# A minibinder against an Acinetobacter LprI-like protein

This site posed a problem of mixed chemistry: its largely helical surface interspersed positive and negative charges with amides and exposed hydrophobic side chains. The target was a lysozyme inhibitor LprI-like N-terminal domain-containing protein from Acinetobacter, and its partner was a 94-residue minibinder. All structures and outcomes here were computed predictions, not laboratory measurements.

Target sequence: MNAISKLFILNILFISLNSYAVSPEDFLYQDALKIQCKERSPMQEDLMYCVSRSYLESDKKLNIEYRKRMKILKGIKKEKLLASQRLWLKNRKNKCNSEYAAAEEGREAPIYLIDCYAQENYQRVRFIKNYK

Starting binder: VPLAELARDPEGRSPVVAFVRTARREGRPPEEVIADLREVAATNSDAQVRGDAEILIEALESGDDELVEEALAGLADSNQRPGRRLVRRLRARR

A model of the two together, with the target as the first chain:
């Protein structure tokens, strides 16, 4: 292992130790919209399908509603919603990474992360639909 | 309580929300509140608390009281999530 490789390994470890950032896309089941989810199953795979479906549905609805609202808004109200959305994205990431970390890298950690994003997305859809 | 020792409560609620609400109620200048939040962001051991402080700094720097109130409301939420209840409930019930 040469000196450059050792430096990159150290930087990767330092970044990993100072950042626990993950996203639903690192774990979710992309085909969850095609699979009926078994909501009462205790199986990890079934829970993953359910939270992945909720995330994919909520993300799509959030993008649709945000774009709709931004098309209607003008001037300062449009600028305010943009600023609100930017801060909300940071808050969602901060909260949901904390949910992921709370599972202490257990097998259920991806479920906590993806569910957190989905629930935040549905709450945000309501906020955007009522924005004024 | 020292800023480095601000902690989330047992329900996971952010300590910086109460801090900022108290400071604003007391009429503290935004610049002083921002300076305190920068210390939280630099020194607090909890990554979520540090991130919450940074969110509130950005809101306060905007000069938009409505954005500040929206940020405070968003950060005030409990960390008890349906997913945690779902997994706990399913594993406890057979």
């Amino acid at each position: 292992m040469n000196a450059i490789s050792k430096l990159f390994i150290l930087n990767i470890l330092f970044i990993s130790l100072n950042s626990y950032a993950v996203s639903p896309e690192d774990f979710l089941y992309q085909d969850a919209l095609k699979i009926q989810c078994k909501e009462r199953s205790p199986m990890q795979e079934d829970l993953m399908y359910c939270v992945s479906r909720s995330y994919l549905e909520s993300d799509k609805k959030l993008n649709i509603e945000y774009r709709k609202r931004m098309k209607i808004l003008k001037g300062i109200k449009k600028e305010k919603l943009l600023a609100s959305q930017r801060l909300w994205l940071k808050n969602r990431k901060n909260k949901c990474n904390s949910e992921y970390a709370a599972a202490e890298e257990g097998r259920e950690a991806p479920i906590y992360l993806i569910d957190c994003y989905a629930q935040e997305n549905y709450q945000r859809v309501r906020f955007i639909k009522n924005y004024k | 309580v020292p800023l480095a020792e601000l902690a989330r409560d047992p329900e996971g609620r952010s300590p910086v929300v109460a801090f900022v609400r108290t400071a604003r109620r007391e009429g503290r200048p935004p610049e002083e509140v921002i300076a305190d939040l920068r210390e939280v962001a630099a020194t607090n051991s909890d990554a979520q608390v540090r991130g919450d402080a940074e969110i509130l700094i950005e809101a306060l720097e905007s000069g938009d009281d409505e954005l500040v109130e929206e940020a405070l409301a968003g950060l005030a939420d409990s960390n008890q999530r349906p997913g945690r209840r779902l997994v706990r409930r399913l594993r406890a019930r057979r």

Initially, binder helices 3 and 4 lay along a lysine-bearing stretch around target L87, and a loop led into helix 5, which met target L47, I111 and Y112. Each trial edited the best design so far, called the parent sequence.

## The loop before helix 5

Trial 1 evaluated D77S, and the result was a tighter predicted binder than the parent sequence. A salt bridge to target K95 became a hydrogen bond, and binder R81 no longer sat near that lysine. Relief of this repulsion may have outweighed the lost ion pair. The edit was kept.

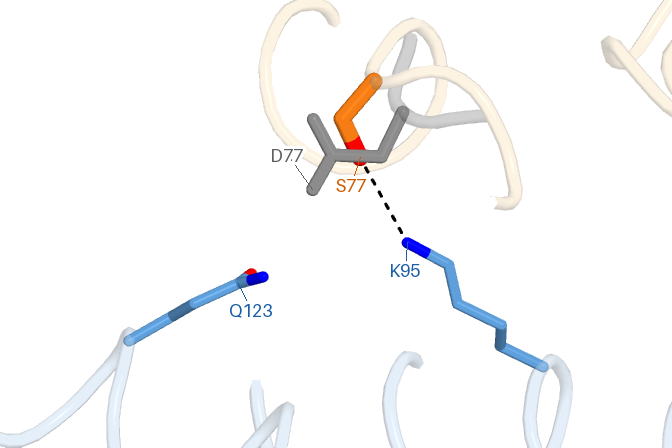
D77S, with the old side chain gray, the new one orange, and target K95 and Q123 blue. Here and below, any dashes link polar atoms that lie close in one sampled model; the text goes by what most predictions agree on, which may be fewer bonds.

In trial 2, D52Q, N79S and Q80P appeared to leave the modelled binder better at binding. The old N79 had only grazed target E99, whereas S79 rested against target Q119 and hydrogen-bonded to E120. Position 52 lost its hydrogen bond to target N94, and P80 brushed target Q119. Proline may have stiffened the loop, but no edit was isolated. All three were carried forward.

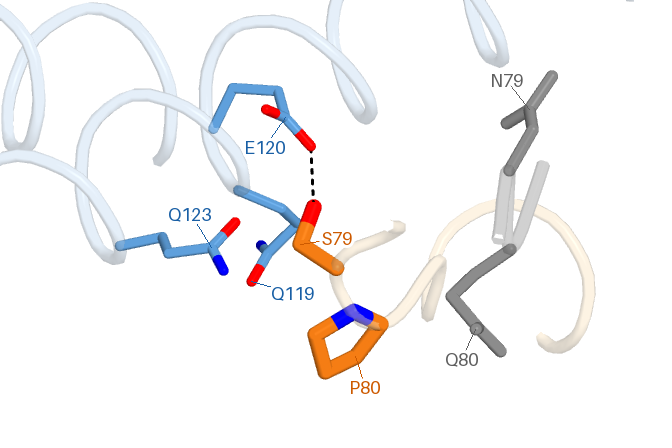
N79S and Q80P near target Q119, E120 and Q123, with the old binder laid onto the new pose.

## The contact helices and their scaffold

For trial 3, I55M with L90V, the prediction read: likely looser than the parent sequence. Methionine retained target K90 and N91 and added N94. The shorter valine kept target P42 but lost M43, Q44 and L47, a plausible cost of reduced reach. Both edits were dropped.

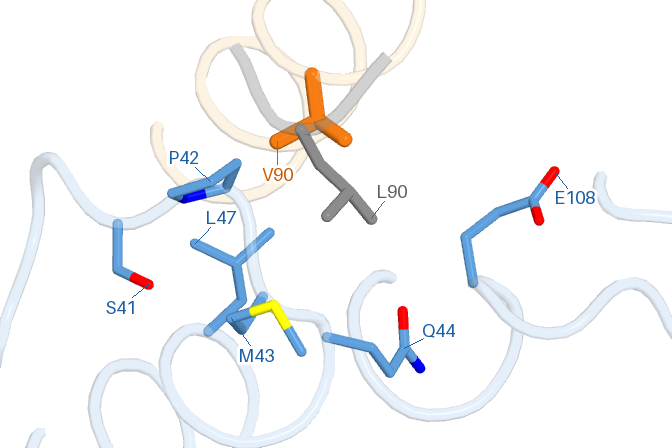
L90V beside target S41, P42, M43, Q44, L47 and E108.

When trial 4 introduced V1P and L56M, predicted binding improved. Neither position made steady contact with the target before or after, so the contacts did not explain the gain. Both edits joined the parent sequence.

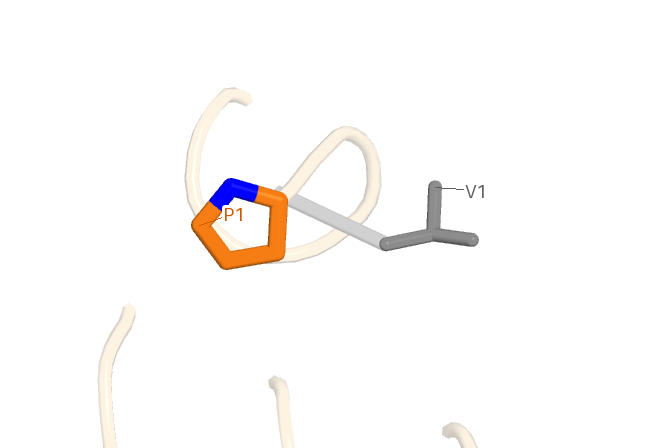
V1P, with no target residue close enough to draw.

Trial 5 tested Q52A and A71L, giving a far looser predicted binder that was discarded. Position 52 still skimmed target N94, position 71 lost its light touch on target L87, and binder G74 lost its backbone hydrogen bond to target N91. The larger leucine may have disturbed the seating of helix 4.

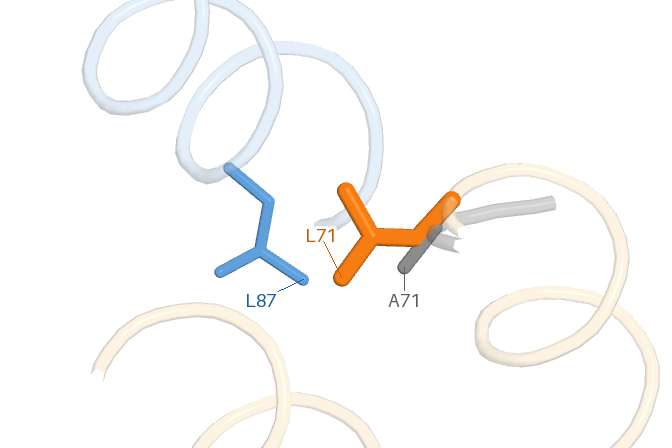
A71L beside target L87.

In trial 6, E66N alone appeared to make the modelled binder worse at binding. Glutamate had formed a salt bridge with target K80, while the shorter, neutral asparagine found no stable partner. The charge pair therefore seemed useful, and E66 stayed.

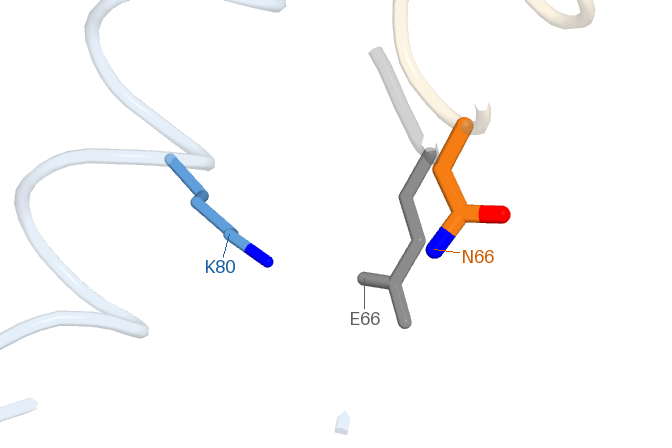
E66N beside target K80.

## The loops and neighboring helices

The forecast for trial 7, which combined D64S, S77E and S79D, was looser binding. Position 64 gave up its salt bridge to target K80, position 77 its backbone hydrogen bond to target K95, and position 79 its hold on target Q119 and E120. Binder R81 also lost its pairing with E120. An aspartate may have been unwelcome near that target glutamate, although the edits were not separated. None was kept.

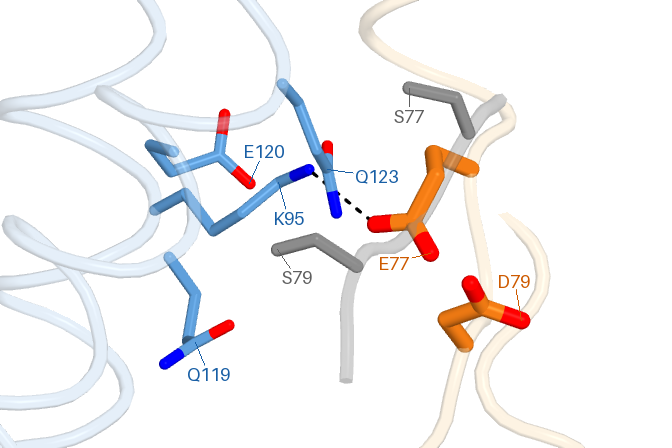
S77E and S79D with target K95, Q119, E120 and Q123.

When Q52R, S79R and V87Y entered in trial 8, predicted binding weakened greatly. R52 gained hydrogen bonds to target N94 and S98, and Y87 reached target L47, V51 and D115 while losing E108. However, R79 left target Q119 and E120 for a spot near the like-charged target R126, and the pose shifted. The added contacts apparently could not compensate, and the parent sequence stood.

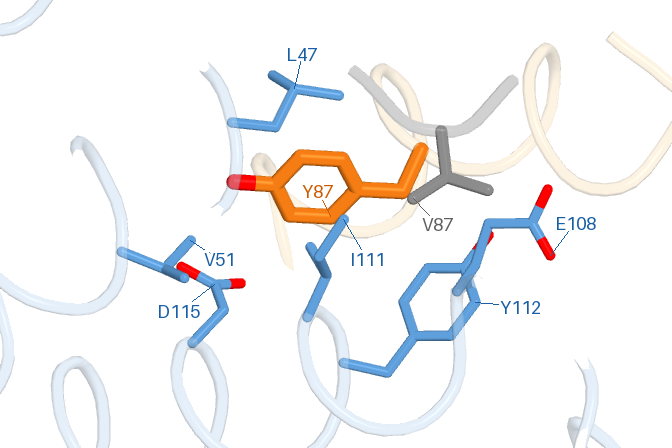
V87Y among target L47, V51, E108, I111, Y112 and D115.

Trial 9 examined R8F, S78A and S79Q, and the resulting binder was predicted to be looser. Position 8 lost a faint contact with target S98, and position 78 grazed target K95 instead of Q123. Q79 merely brushed target K95 and S98, suggesting that a longer polar side chain could not replace serine at target Q119 and E120. The edits were set aside.

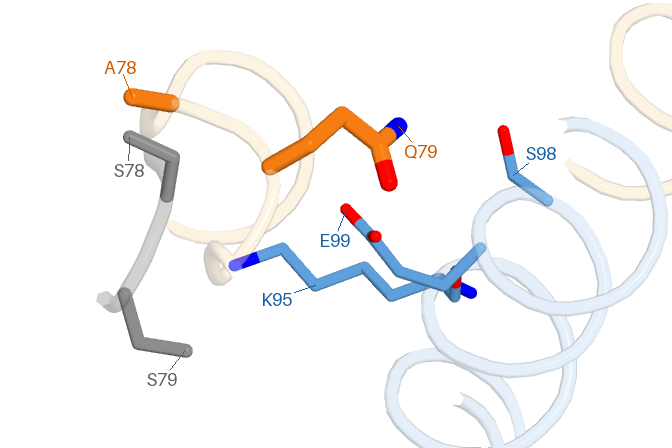
S79Q and S78A near target K95, S98 and E99, with the old binder laid onto the new pose.

In trial 10, A59K appeared to leave the modelled binder far worse at binding, and it was rejected. Alanine had lightly touched target L87, while the variant could not be placed reliably on the target. A long, charged side chain may not have fitted beside that leucine, but there were no dependable new contacts to inspect.

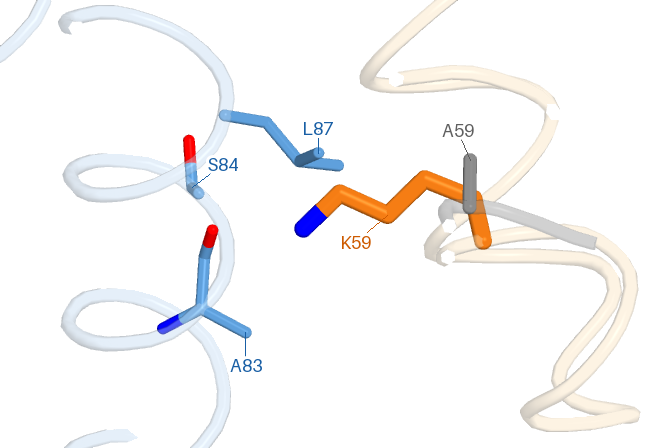
A59K laid onto the earlier design's pose, beside target A83, S84 and L87.

For trial 11, with R13L, S77P and S79L, the computed verdict was a likely looser binder. Position 13 remained off the interface, P77 lost the backbone hydrogen bond to target K95, and L79 left target Q119 and E120. Proline's restricted backbone and leucine's lack of a hydroxyl could both have contributed. The parent sequence was retained.

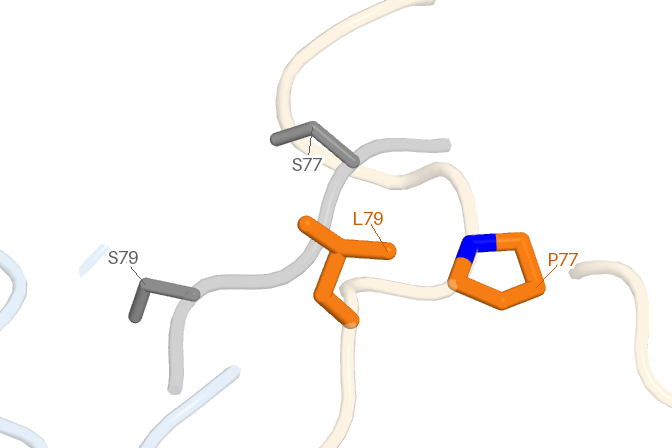
S79L and S77P, with the old binder laid onto the new pose and no target residue close enough to draw.

## Helix 5 and the contacts leading into it

When trial 12 introduced L86R, predicted binding weakened. Arginine still lay against target L47, as leucine had, but binder S77 lost its bond to target K95, and S79 parted from target Q119 and E120. A change within the helix thus seemed to unsettle the preceding loop. Leucine stayed.

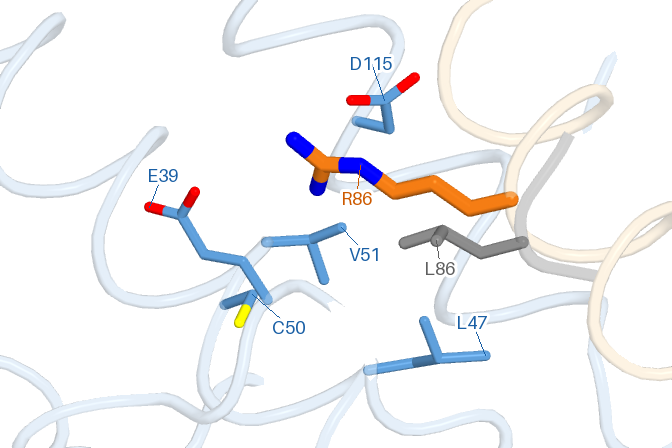
L86R among target E39, L47, C50, V51 and D115.

Trial 13 assessed S77F and V87M, which produced a far looser predicted binder. Valine had nestled against target E108, I111 and Y112, whereas methionine kept only Y112. F77 lost the backbone hydrogen bond to target K95, and binder G74 and S79 lost their hydrogen bonds too. Either larger side chain might have spoiled the fit, and neither was kept.

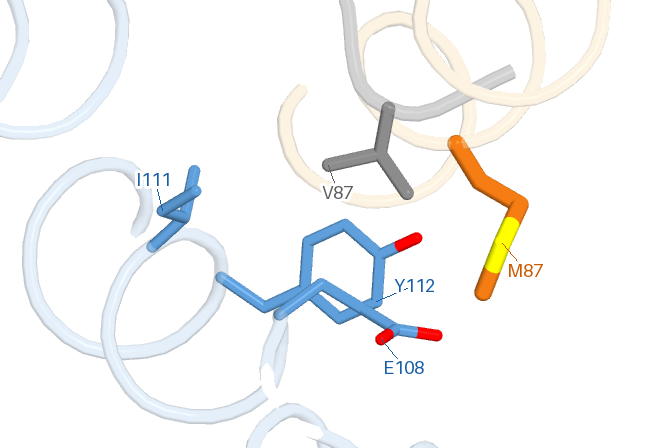
V87M beside target E108, I111 and Y112.

In trial 14, A47L, S77N and R81K appeared to make the modelled binder worse at binding. Position 47 traded a slight touch on target N94 for contact with target Y20, while N77 no longer hydrogen-bonded to target K95. R81 had bridged target E99 and E120, but lysine paired only with E99, perhaps because it lacked arginine's broad guanidinium group. These edits were dropped.

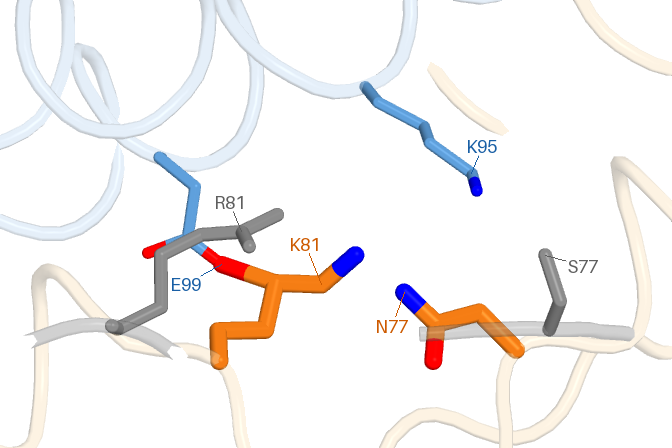
R81K and S77N near target K95 and E99, with the old binder laid onto the new pose.

The prediction for trial 15, S79R alone, was looser binding than the parent sequence. Arginine gave up serine's contacts with target Q119 and E120 and formed no lasting replacement, despite the glutamate's opposite charge. Fit seemed to matter more than charge here, and serine remained.

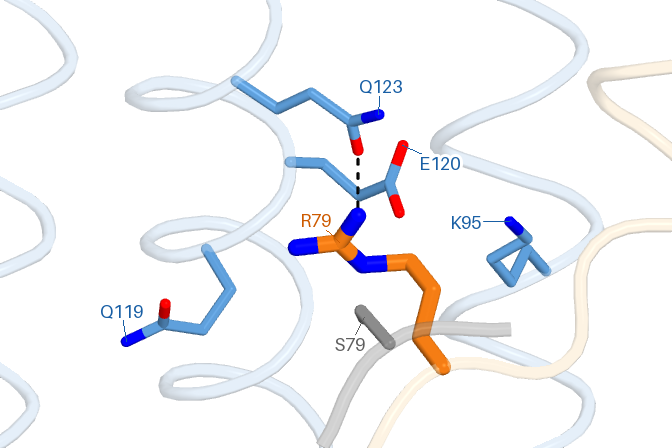
S79R near target K95, Q119, E120 and Q123, with the old binder laid onto the new pose.

When trial 16 combined I55V with L86R, predicted binding fell sharply. Valine still met target K90 and N91, but the pose shifted, and R86 left target L47 to sit near the positively charged target K95. Since L86R alone had cost less, shortening I55 probably added to the damage in this background. The pair was discarded.

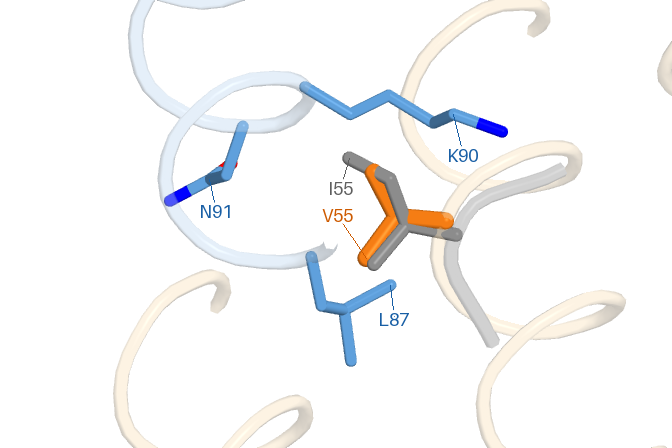
I55V beside target L87, K90 and N91.

Trial 17 evaluated S79K and L86Y, yielding a looser predicted binder. Tyrosine extended the contact at target L47 to V51, I111 and D115, but binder V87 lost its contact with I111, and K79 disengaged from target Q119 and E120. Broader packing apparently did not offset these losses, so neither edit was kept.

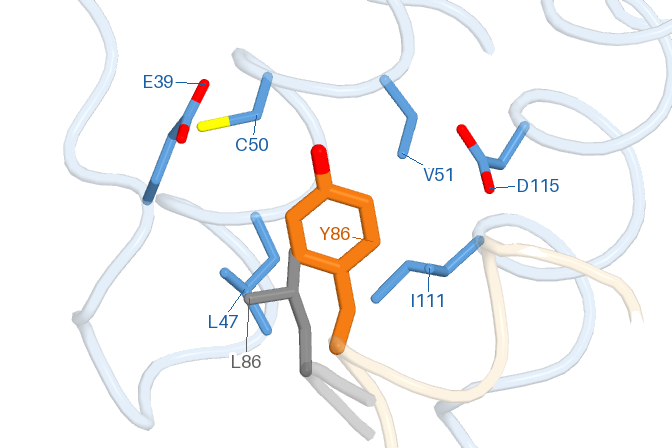
L86Y among target E39, L47, C50, V51, I111 and D115.

## The whole interface

The best design emerged from trial 4 and carried V1P, D52Q, L56M, D77S, N79S and Q80P. It was predicted to bind far better than the start, with a confidently modelled interface.

Final binder: PPLAELARDPEGRSPVVAFVRTARREGRPPEEVIADLREVAATNSDAQVRGQAEIMIEALESGDDELVEEALAGLASSSPRPGRRLVRRLRARR

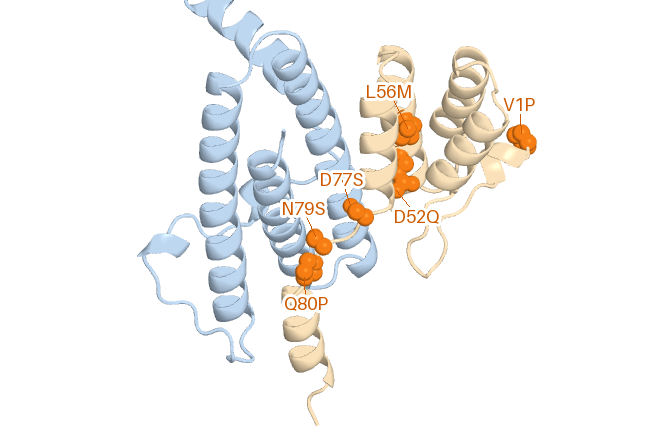
The final complex, with the target pale blue, the binder pale orange and side chains differing from the start as orange spheres.

The predictions favored small polar residues in the binder's loop: S77, whose backbone bonded to target K95, and S79 at target Q119 and E120. Every variant that replaced S79 fared worse, although only arginine was tested alone. Nearby, binder R81 spanned target E99 and E120.

Elsewhere, the favored design set acidic E58 against target K90, D64 and E66 against target K80, and basic R84 and R91 against target E99 and E108, respectively. Aliphatic side chains supplied packing: I55 at target K90 and N91, L67 at target L87, L86 and L90 at target L47, and V87 at target I111 and Y112.

The predictions argued against neutralizing binder E66 or placing long, positive side chains at binder positions 59, 79 and 86. Less directly, combined edits cautioned against shortening I55 or L90 and enlarging A71, S77 or V87. Extra contacts did not improve predicted binding when they came with the loss of the loop's hydrogen bonds.